Client: A methionine sits among the hydrophobic residues of a helix on my target, the ligand-binding domain of a PucR family transcriptional regulator from Bacillaceae. My starting design, a 90-residue minibinder, lies against it.

Target: MMTVKDLLQLPVTKDFSVVAGGDGLNKTIQSVEILDFEFTEGIQQVRETSFSPYSIALSSLLFANQKPERLIDTIKKLIELKVSALAYKPVIFKDLPSEVLIFANEQDFPILRFGGDEFFEDVIFEVMNHINKRNHALFLENKIRCLIEEEVSAEQITVLLTTNE

Starting binder: SRLQRAVQNLVRLFERALRRGKRARRRFLRLLYFLYQRFERGEDLDIPFDSEDDQEVQQAVKNIVQASPSREQAIRTLGGLILEFMKAGQ

A model of the two together, with the target as the first chain:
């Protein structure tokens, strides 16, 4: 079981900071969501998109460029969907408006700020890897089952088993 | 087998992204993760992508889903492949 506090202990997040909602650091994280949707042009805003509960949302906050009122609306939607936290890259907003921070503090909703050149993909990898410890055996079993059906060699199966350790 | 061929096709697309460079690799991984999350949430994968490369990844994911014995196994296969691709790209 991973919490927001546990996420902050990962090597990839060493330079992250908590800018609001620090009383919510014990909220659980079961998945990562990317708020910036470069692949679905015209797709709805966050409040129109379904997110998994107990996730951490990653974003550049481009959707709120020159429209900071969208930040509060987005955070309200994330809380409604039971998302556990938001982590943002400070490329559009170096600092968030005070009313956003005040709202997040009132809701115990953690807002994290990226420290530098961390990539979303690296955060996703570390979170998935950390969470999948329990499910690793089930995943390996499925991989082995698929490969046995395809008559793969004993060497290939041994490699698969050793990646589990 | 059908599942093995579907997985191998996605692997070839990942290897192509690796050859094209770090930007292409990151784009491939973000797209794959996006489709995986939609599928895990029960959402459809019929996104009208403009890019031929994005359409190829979409179709490869759909082929894995269709060739998998169950929805749960498809989710685990795709999640595992994402982890392997992210590990291999380090």
């Amino acid at each position: 079981m991973m919490t927001v506090k546990d996420l902050l202990q990962l090597p990839v997040t060493k330079d992250f900071s908590v800018v609001a909602g620090g009383d919510g650091l014990n909220k659980t994280i079961q998945s990562v969501e990317i708020l910036d949707f470069e692949f679905t042009e015209g797709i709805q805003q966050v409040r129109e998109t379904s997110f998994s509960p107990y996730s951490i949302a990653l974003s550049s906050l481009l959707f709120a460029n020159q429209k900071p009122e969208r930040l509060i609306d987005t955070i309200k939607k994330l809380i409604e969907l039971k998302v556990s936290a938001l982590a943002y890259k400070p490329v559009i907003f170096k600092d968030l408006p005070s009313e956003v921070l005040i709202f997040a503090n009132e809701q115990d909703f953690p807002i994290l700020r990226f420290g530098g050149d961390e990539f979303f993909e690296d955060v996703i990898f570390e979170v998935m890897n950390h969470i999948n410890k329990r499910n690793h055996a089930l995943f390996l079993e499925n991989k082995i089952r698929c490969l046995i059906e395809e008559e793969v060699s004993a060497e290939q199966i041994t490699v698969l088993l050793t990646t589990n350790e | 087998s059908r599942l093995q061929r579907a997985v191998q096709n996605l692997v070839r697309l990942f290897e192509r992204a690796l050859r094209r460079g770090k930007r292409a690799r990151r784009r491939f991984l973000r797209l794959l993760y996006f489709l995986y999350q939609r599928f895990e949430r029960g959402e459809d994968l019929d996104i009208p992508f403009d890019s031929e490369d994005d359409q190829e990844v979409q179709q490869a994911v759909k082929n894995i889903v269709q060739a998998s014995p169950s929805r749960e196994q498809a989710i685990r296969t795709l999640g595992g492949l994402i982890l392997e691709f992210m590990k291999a790209g380090q």

Consultant: That is the target's Met128, beside Ile124 and Phe125. The site also includes acidic Glu33, Glu38, Glu121 and Asp122, and a loop carrying Phe39. Your binder meets it mainly with helices 2 and 4. All structures and effects here are computed from models of the interface, not measured.

Client: The first round mutates the binder with R27K, G79S and I82V. Arg27 rests on target Phe39, while Gly79 grazes target Met128 and Ile82 packs against it. Would this tighten or loosen the predicted grip?

Consultant: Neither, the prediction suggests, so the starting design remains the incumbent. The pose shifts and Lys27 only skims Phe39, but Ser79 and Val82 keep their predecessors' contacts. These modest changes seem tolerated together.

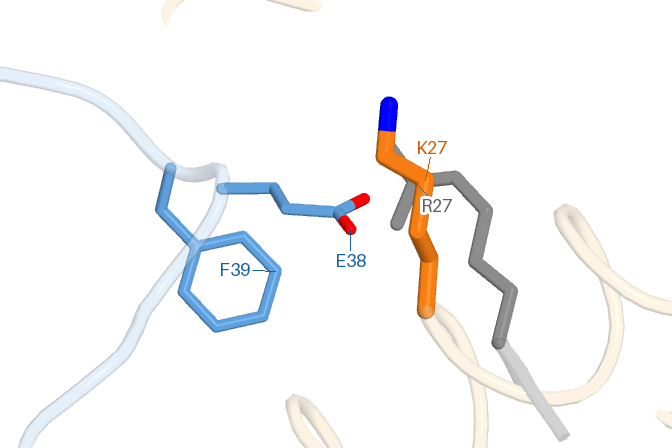
R27K near target Glu38 and Phe39, with the old side chain gray, the new one orange and target residues blue. These views use one predicted model apiece and draw its polar contacts as dashes; only those that persist from model to model count as bonds in the text.

Client: Next come F34R, I82V and L83Q. Phe34 touches target Phe37, Ile82 touches Met128, and Leu83 lies on Phe125, Met128 and Asn132. True or false: modelled binding changes very little.

Consultant: False; predicted binding deteriorates, and no reliable pose emerges. Since I82V was tolerated earlier, I suspect the polar replacements at 34 and 83, which face greasy surfaces.

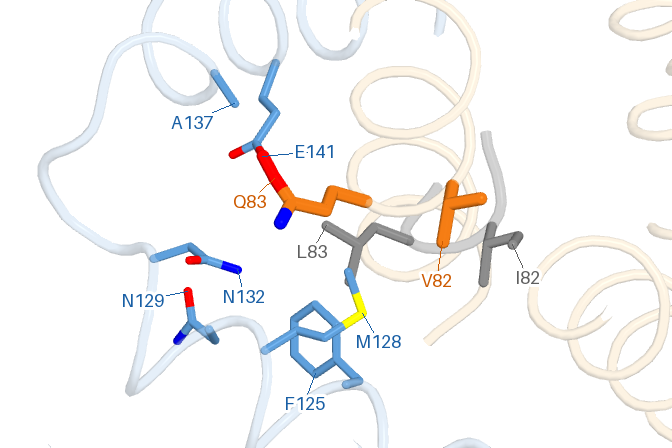
L83Q and I82V near target Phe125, Met128 and Asn132.

Client: Rank R26V, R27W and Q37V against the incumbent. Arg26 lies on target Phe119 and Glu121, Arg27 on Phe39, and Gln37 hydrogen-bonds to Glu33 and the Val32 backbone.

Consultant: The incumbent is predicted to bind far more strongly, and the variant cannot be placed with confidence. Valine's side chain offers neither hydrogen bonds nor charge, which may matter beside these glutamates.

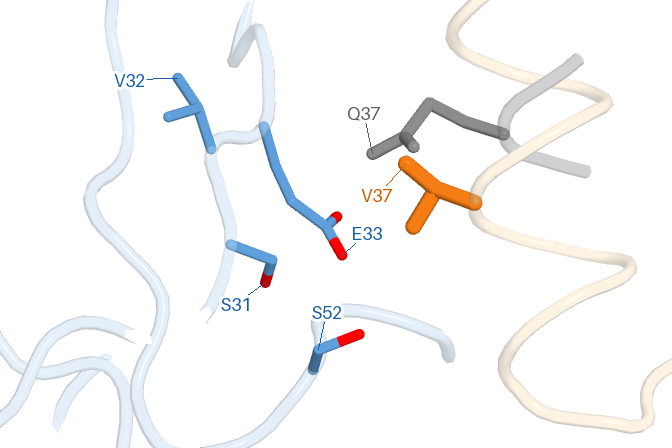
Q37V near target Val32 and Glu33.

Client: Are Q4R, Q37R and G80F harmful or helpful? Gln4 brushes target Glu150, Gly80 brushes Phe139, and Gln37 has those same hydrogen bonds.

Consultant: Very helpful, by the prediction, and this becomes the incumbent. In a shifted pose, Arg37 forms a salt bridge with target Glu33 and a hydrogen bond to Ser52. Arg4 touches Glu151, while Phe80 finds no lasting partner. Binder Arg26 also gains salt bridges to Glu121 and Asp122. Better charge pairing is a plausible reason, though no mutation can claim the gain alone.

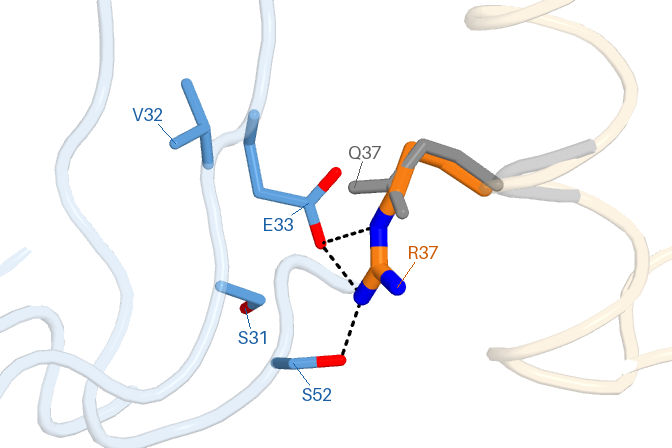
Q37R near target Glu33 and Ser52.

Client: What would you anticipate from R26M, R41W and K87N? Arg26 pairs with target Glu121 and Asp122, Arg41 pairs with Glu33 and touches Phe51, and Lys87 lies on Phe125.

Consultant: A steep decline in predicted binding, with no dependable pose. Every replacement removes a positive charge, and losing the arginines probably leaves the acidic site poorly matched.

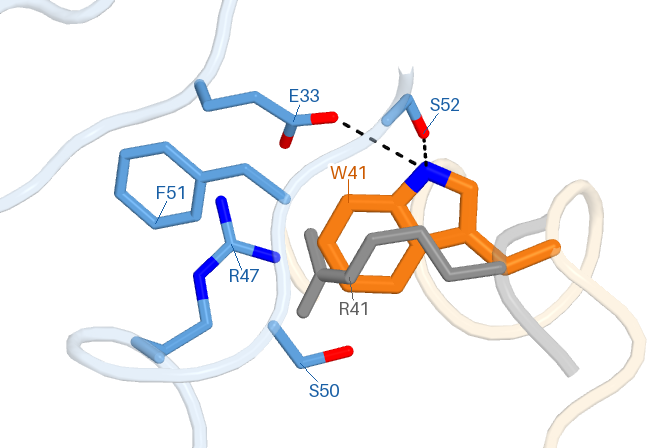
R41W near target Glu33 and Phe51.

Client: Would E43Y, L81F and L83A tighten or loosen the computed grip? Glu43 grazes target Ser50, Leu81 has no regular partner, and Leu83 covers Phe125 and Met128.

Consultant: Loosen it greatly, in the model. The binder moves, with Tyr43 meeting target Thr49 and Phe81 meeting Ile157. Ala83 scarcely reaches Phe125, and binder Phe34 loses Phe39. The new peripheral contacts apparently cannot replace central packing.

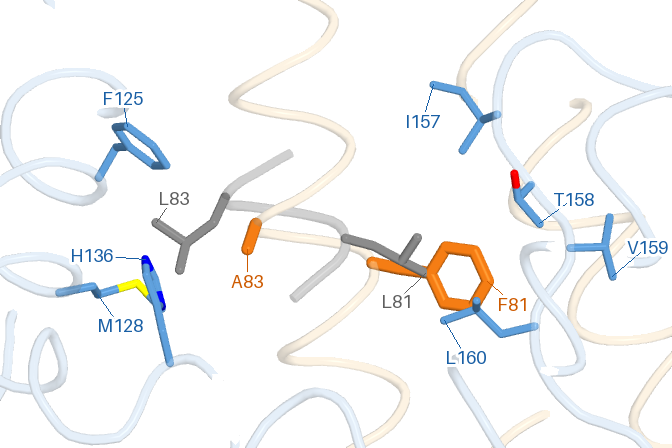
L83A and L81F with target Phe125, Met128 and Ile157.

Client: Take L31M, Y33W and M86K. Leu31 touches target Phe39. Tyr33 hydrogen-bonds to the Val32 backbone and packs on Val32, Ile124 and Met128. Met86 lies on Glu121, Ile124 and Phe125. True or false: predicted binding hardly changes.

Consultant: False; modelled binding deteriorates sharply. Met31 keeps Phe39, Trp33 keeps the backbone bond, and Lys86 gains a salt bridge to Asp122. But Lys86 leaves Ile124, and in the altered pose binder Phe34 loses Phe39 and Thr40. Extra bulk at 33 or charge at 86 may upset the hydrophobic fit.

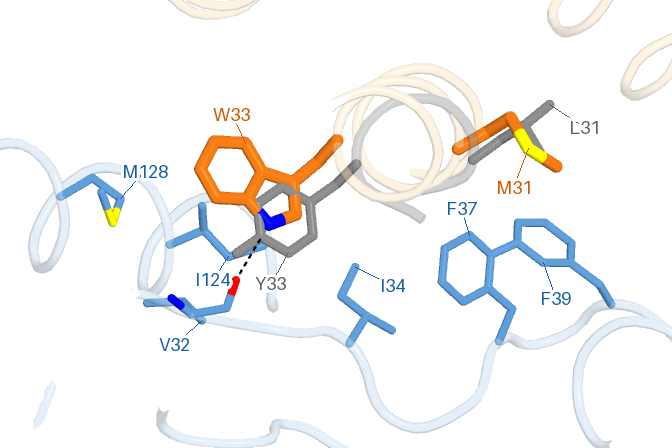
Y33W and L31M near target Val32, Phe39, Ile124 and Met128.

Client: Which is predicted to bind more strongly, the incumbent or a variant with E40Y, G79I and F80W? Glu40 skims target Ser52, Gly79 skims Met128, and Phe80 holds no consistent contact.

Consultant: The incumbent, by a wide predicted margin; the variant's placement is uncertain. All three side chains grow, so crowding is possible. Position 79 tolerated serine earlier but may lack room for isoleucine.

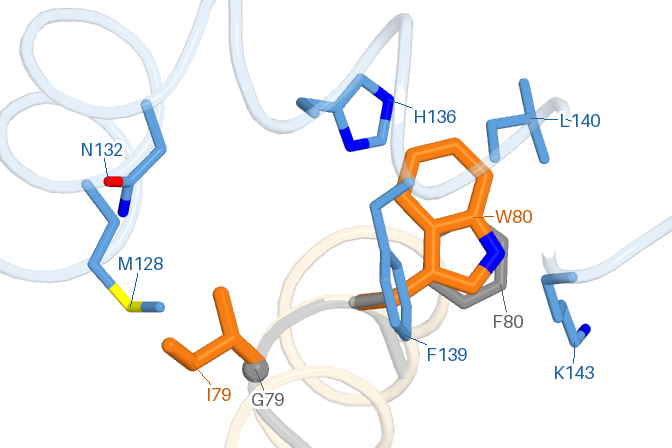
F80W and G79I laid onto the earlier design's pose, near target Met128, Phe139 and Leu140.

Client: Harmful or helpful: Y33L, Q73V and F80L? Of these, only Tyr33 engages the target steadily, at Val32, Ile124 and Met128.

Consultant: Very harmful, apparently, and the prediction settles on no clear pose. Leucine lacks tyrosine's reach and hydroxyl, so it probably cannot link the target's strand to its helix, though the other mutations may contribute.

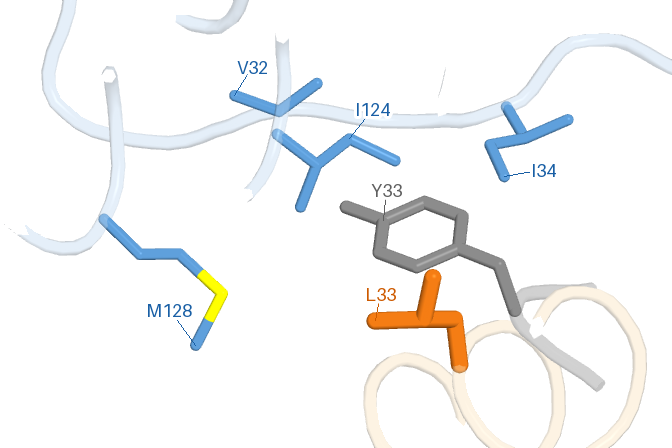
Y33L near target Val32, Ile124 and Met128.

Client: What do you expect from R4F, L31Y and R41L? Arg4 touches target Glu151, Leu31 touches Phe39, and Arg41 pairs with Glu33.

Consultant: A large decline in computed binding. Phe4 meets target Ile157 and Thr158, Tyr31 adds Ile43, and Leu41 rests on Ser50 and Ser52 with no salt bridge. The shifted pose also brings binder Arg30 near target Lys89, a like charge, and parts Arg26 from Asp122. Poorer electrostatics likely outweigh the added packing.

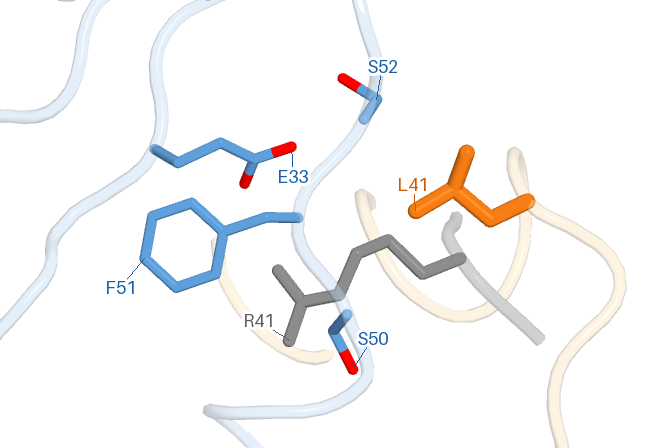
R41L near target Glu33, Ser50 and Ser52.

Client: Would R4K, R26M and R37S tighten or loosen the predicted grip? Arg4 touches target Glu151, Arg26 pairs with Glu121 and Asp122, and Arg37 bonds to Glu33 and Ser52.

Consultant: Loosen it severely, as modelled, leaving no trustworthy pose. Lysine preserves the charge at 4, so the likelier cause is the loss of salt bridges at 26 and 37.

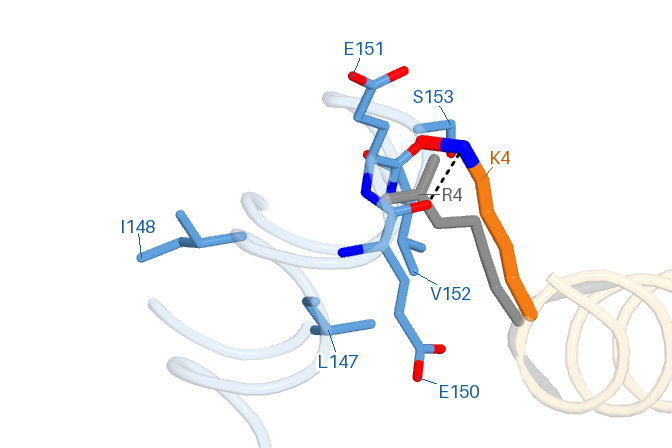
R4K near target Glu150 and Glu151.

Client: Consider F80G, L83A and M86F. Phe80 lacks a steady partner, Leu83 covers target Phe125 and Met128, and Met86 touches Glu121, Ile124 and Phe125. True or false: computed binding stays much the same.

Consultant: False; it is predicted to weaken. Phe86 keeps methionine's partners and Gly80 has none, but Ala83 loses touch with the target, and binder Ile82 slips off Met128 as the pose moves. Alanine again looks too short for this patch.

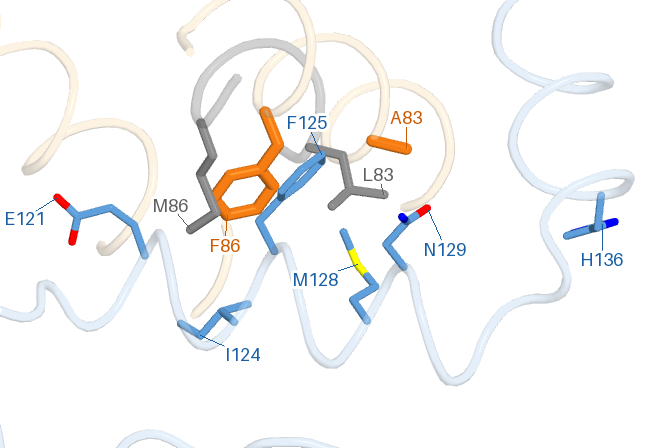
M86F and L83A near target Ile124, Phe125 and Met128.

Client: Rank R27N, R37S and F49L against the incumbent. Arg27 grazes target Glu38 and Phe39, Arg37 bonds to Glu33 and Ser52, and Phe49 packs against Phe39.

Consultant: The incumbent is far stronger in the prediction, which cannot place the variant reliably. Both variants carrying R37S fare badly, consistent with a need for reach and charge there, although neither isolates it.

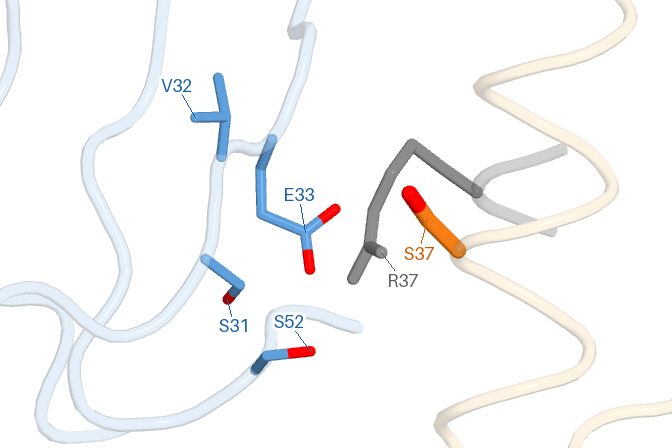
R37S near target Glu33 and Ser52.

Client: Are E43Q, F49E and F80W harmful or helpful? Glu43 brushes target Ser50, Phe49 lies on Phe39, and Phe80 has no stable contact.

Consultant: Harmful, the model indicates. Gln43 skims target Thr49 and Ser50, while neither Glu49 nor Trp80 holds a contact. The pose shifts, and binder Phe34 loses Thr40. A carboxylate is probably a poor substitute for a ring beside Phe39.

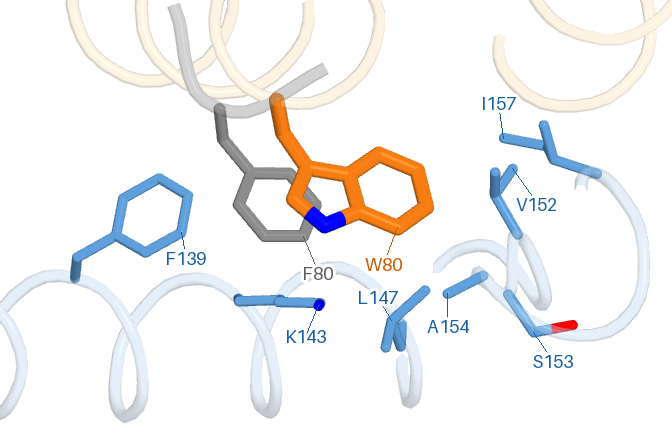
F80W with target Phe139, Lys143 and Ile157.

Client: What would you anticipate from Y33F, F80Q and I82M? Tyr33 bonds to the target's Val32 backbone and touches Ile124 and Met128. Ile82 also touches Met128, and Phe80 nothing consistently.

Consultant: A large predicted decline. Phe33 packs on target Val32, Ile34 and Ile124, but loses the hydrogen bond and Met128. Met82 also leaves Met128, and Gln80 only brushes Ala137 and Leu140. With the pose displaced, binder Leu83 loses Phe125 and Arg26 loses Asp122. Tyrosine's hydroxyl may help position the binder, though the tryptophan variant kept a bond to that backbone and still lost, so shape could matter too.

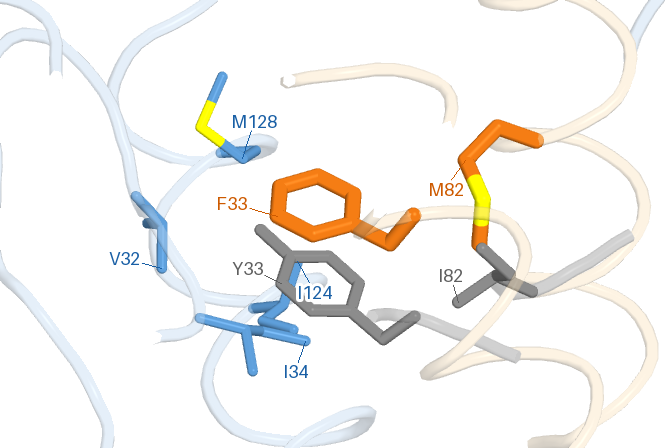
Y33F and I82M near target Val32, Ile124 and Met128.

Client: Would R25A, S70N and E84A tighten or loosen the modelled grip? Glu84 paired with target Lys143 in the starting design, but in the incumbent none of the three holds a contact.

Consultant: Tighten it, according to the prediction, making this the new incumbent. The pose shifts, yet the new residues have no steady target partners either. The contacts do not explain the gain.

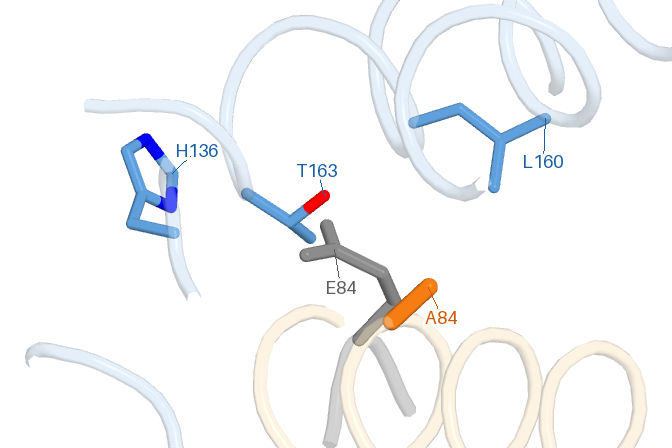
E84A with target His136, Leu160 and Thr163.

Client: Now R4Q, L31K and A88I. Leu31 rests on target Phe39, while Arg4 and Ala88 have no lasting contacts in this incumbent. True or false: predicted binding changes very little.

Consultant: False; computed binding falls sharply. Gln4 grazes target Glu155 and Thr158, Lys31 still touches Phe39, and Ile88 meets Glu141, Ile144 and Arg145. The binder moves, breaking Arg26's salt bridge to Glu121 and Phe34's contact with Thr40. Charge at 31 or bulk at 88 may favor a poorer pose.

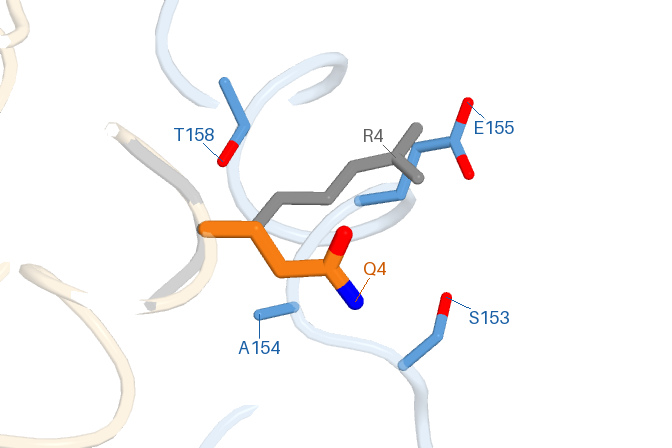
R4Q with the old binder laid onto the new pose, near target Glu155 and Thr158.

Client: Rank E15D, R26K and A88V against the incumbent. Arg26 lies on target Phe119 and pairs with Glu121 and Asp122; Glu15 and Ala88 have no regular partners.

Consultant: The incumbent is expected to bind more strongly. Lys26 keeps Phe119 but forms no salt bridge, and Asp15 and Val88 gain nothing. Charge alone seems insufficient: arginine's longer reach and broad guanidinium group may suit these neighboring acids better.

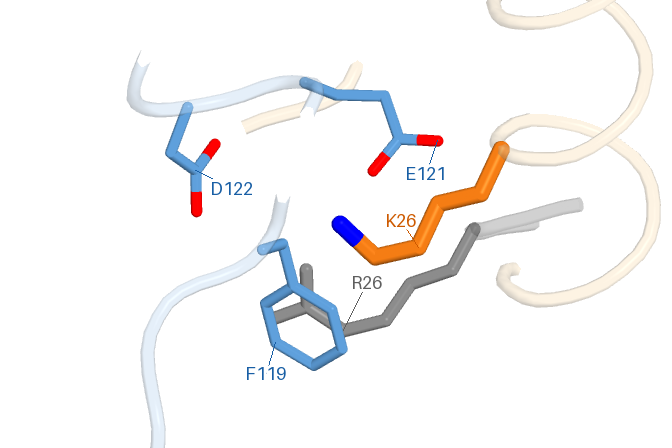
R26K near target Phe119, Glu121 and Asp122.

Client: Which design is best overall?

Consultant: The one carrying Q4R, Q37R and G80F, followed by R25A, S70N and E84A. It is predicted to bind far better than the start, with a confidently modelled interface.

Final binder: SRLRRAVQNLVRLFERALRRGKRAARRFLRLLYFLYRRFERGEDLDIPFDSEDDQEVQQAVKNIVQASPNREQAIRTLGFLILAFMKAGQ

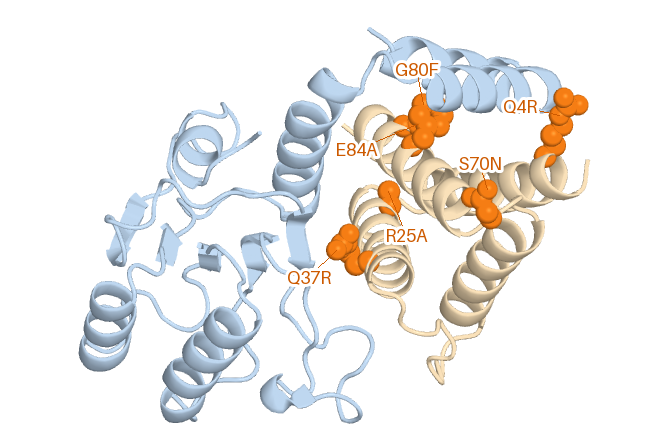
The final complex, with the target pale blue, the binder pale orange and side chains that differ from the start as orange spheres.

Client: So what does this target want from a binder?

Consultant: The predictions favor arginines facing its acids: binder Arg26 for Glu121 and Asp122, Arg30 for Glu38 and Glu121, and Arg37 and Arg41 for Glu33. Arg30 is never varied, so its case rests on contacts alone.

They also favor tyrosine at 33, bonding to the target's Val32 backbone while covering Ile124 and Met128. Around target Phe39 they prefer hydrophobic Leu31, Phe34 and Phe49, and over the helix bearing Phe125 and Met128, substantial nonpolar side chains such as Leu83 and Met86.

They weigh against removing those arginines, replacing Tyr33, shrinking Leu83, putting charge into the hydrophobic contacts, or trading central packing for peripheral contacts. Because the mutations come in threes, each preference is an inference from combined effects.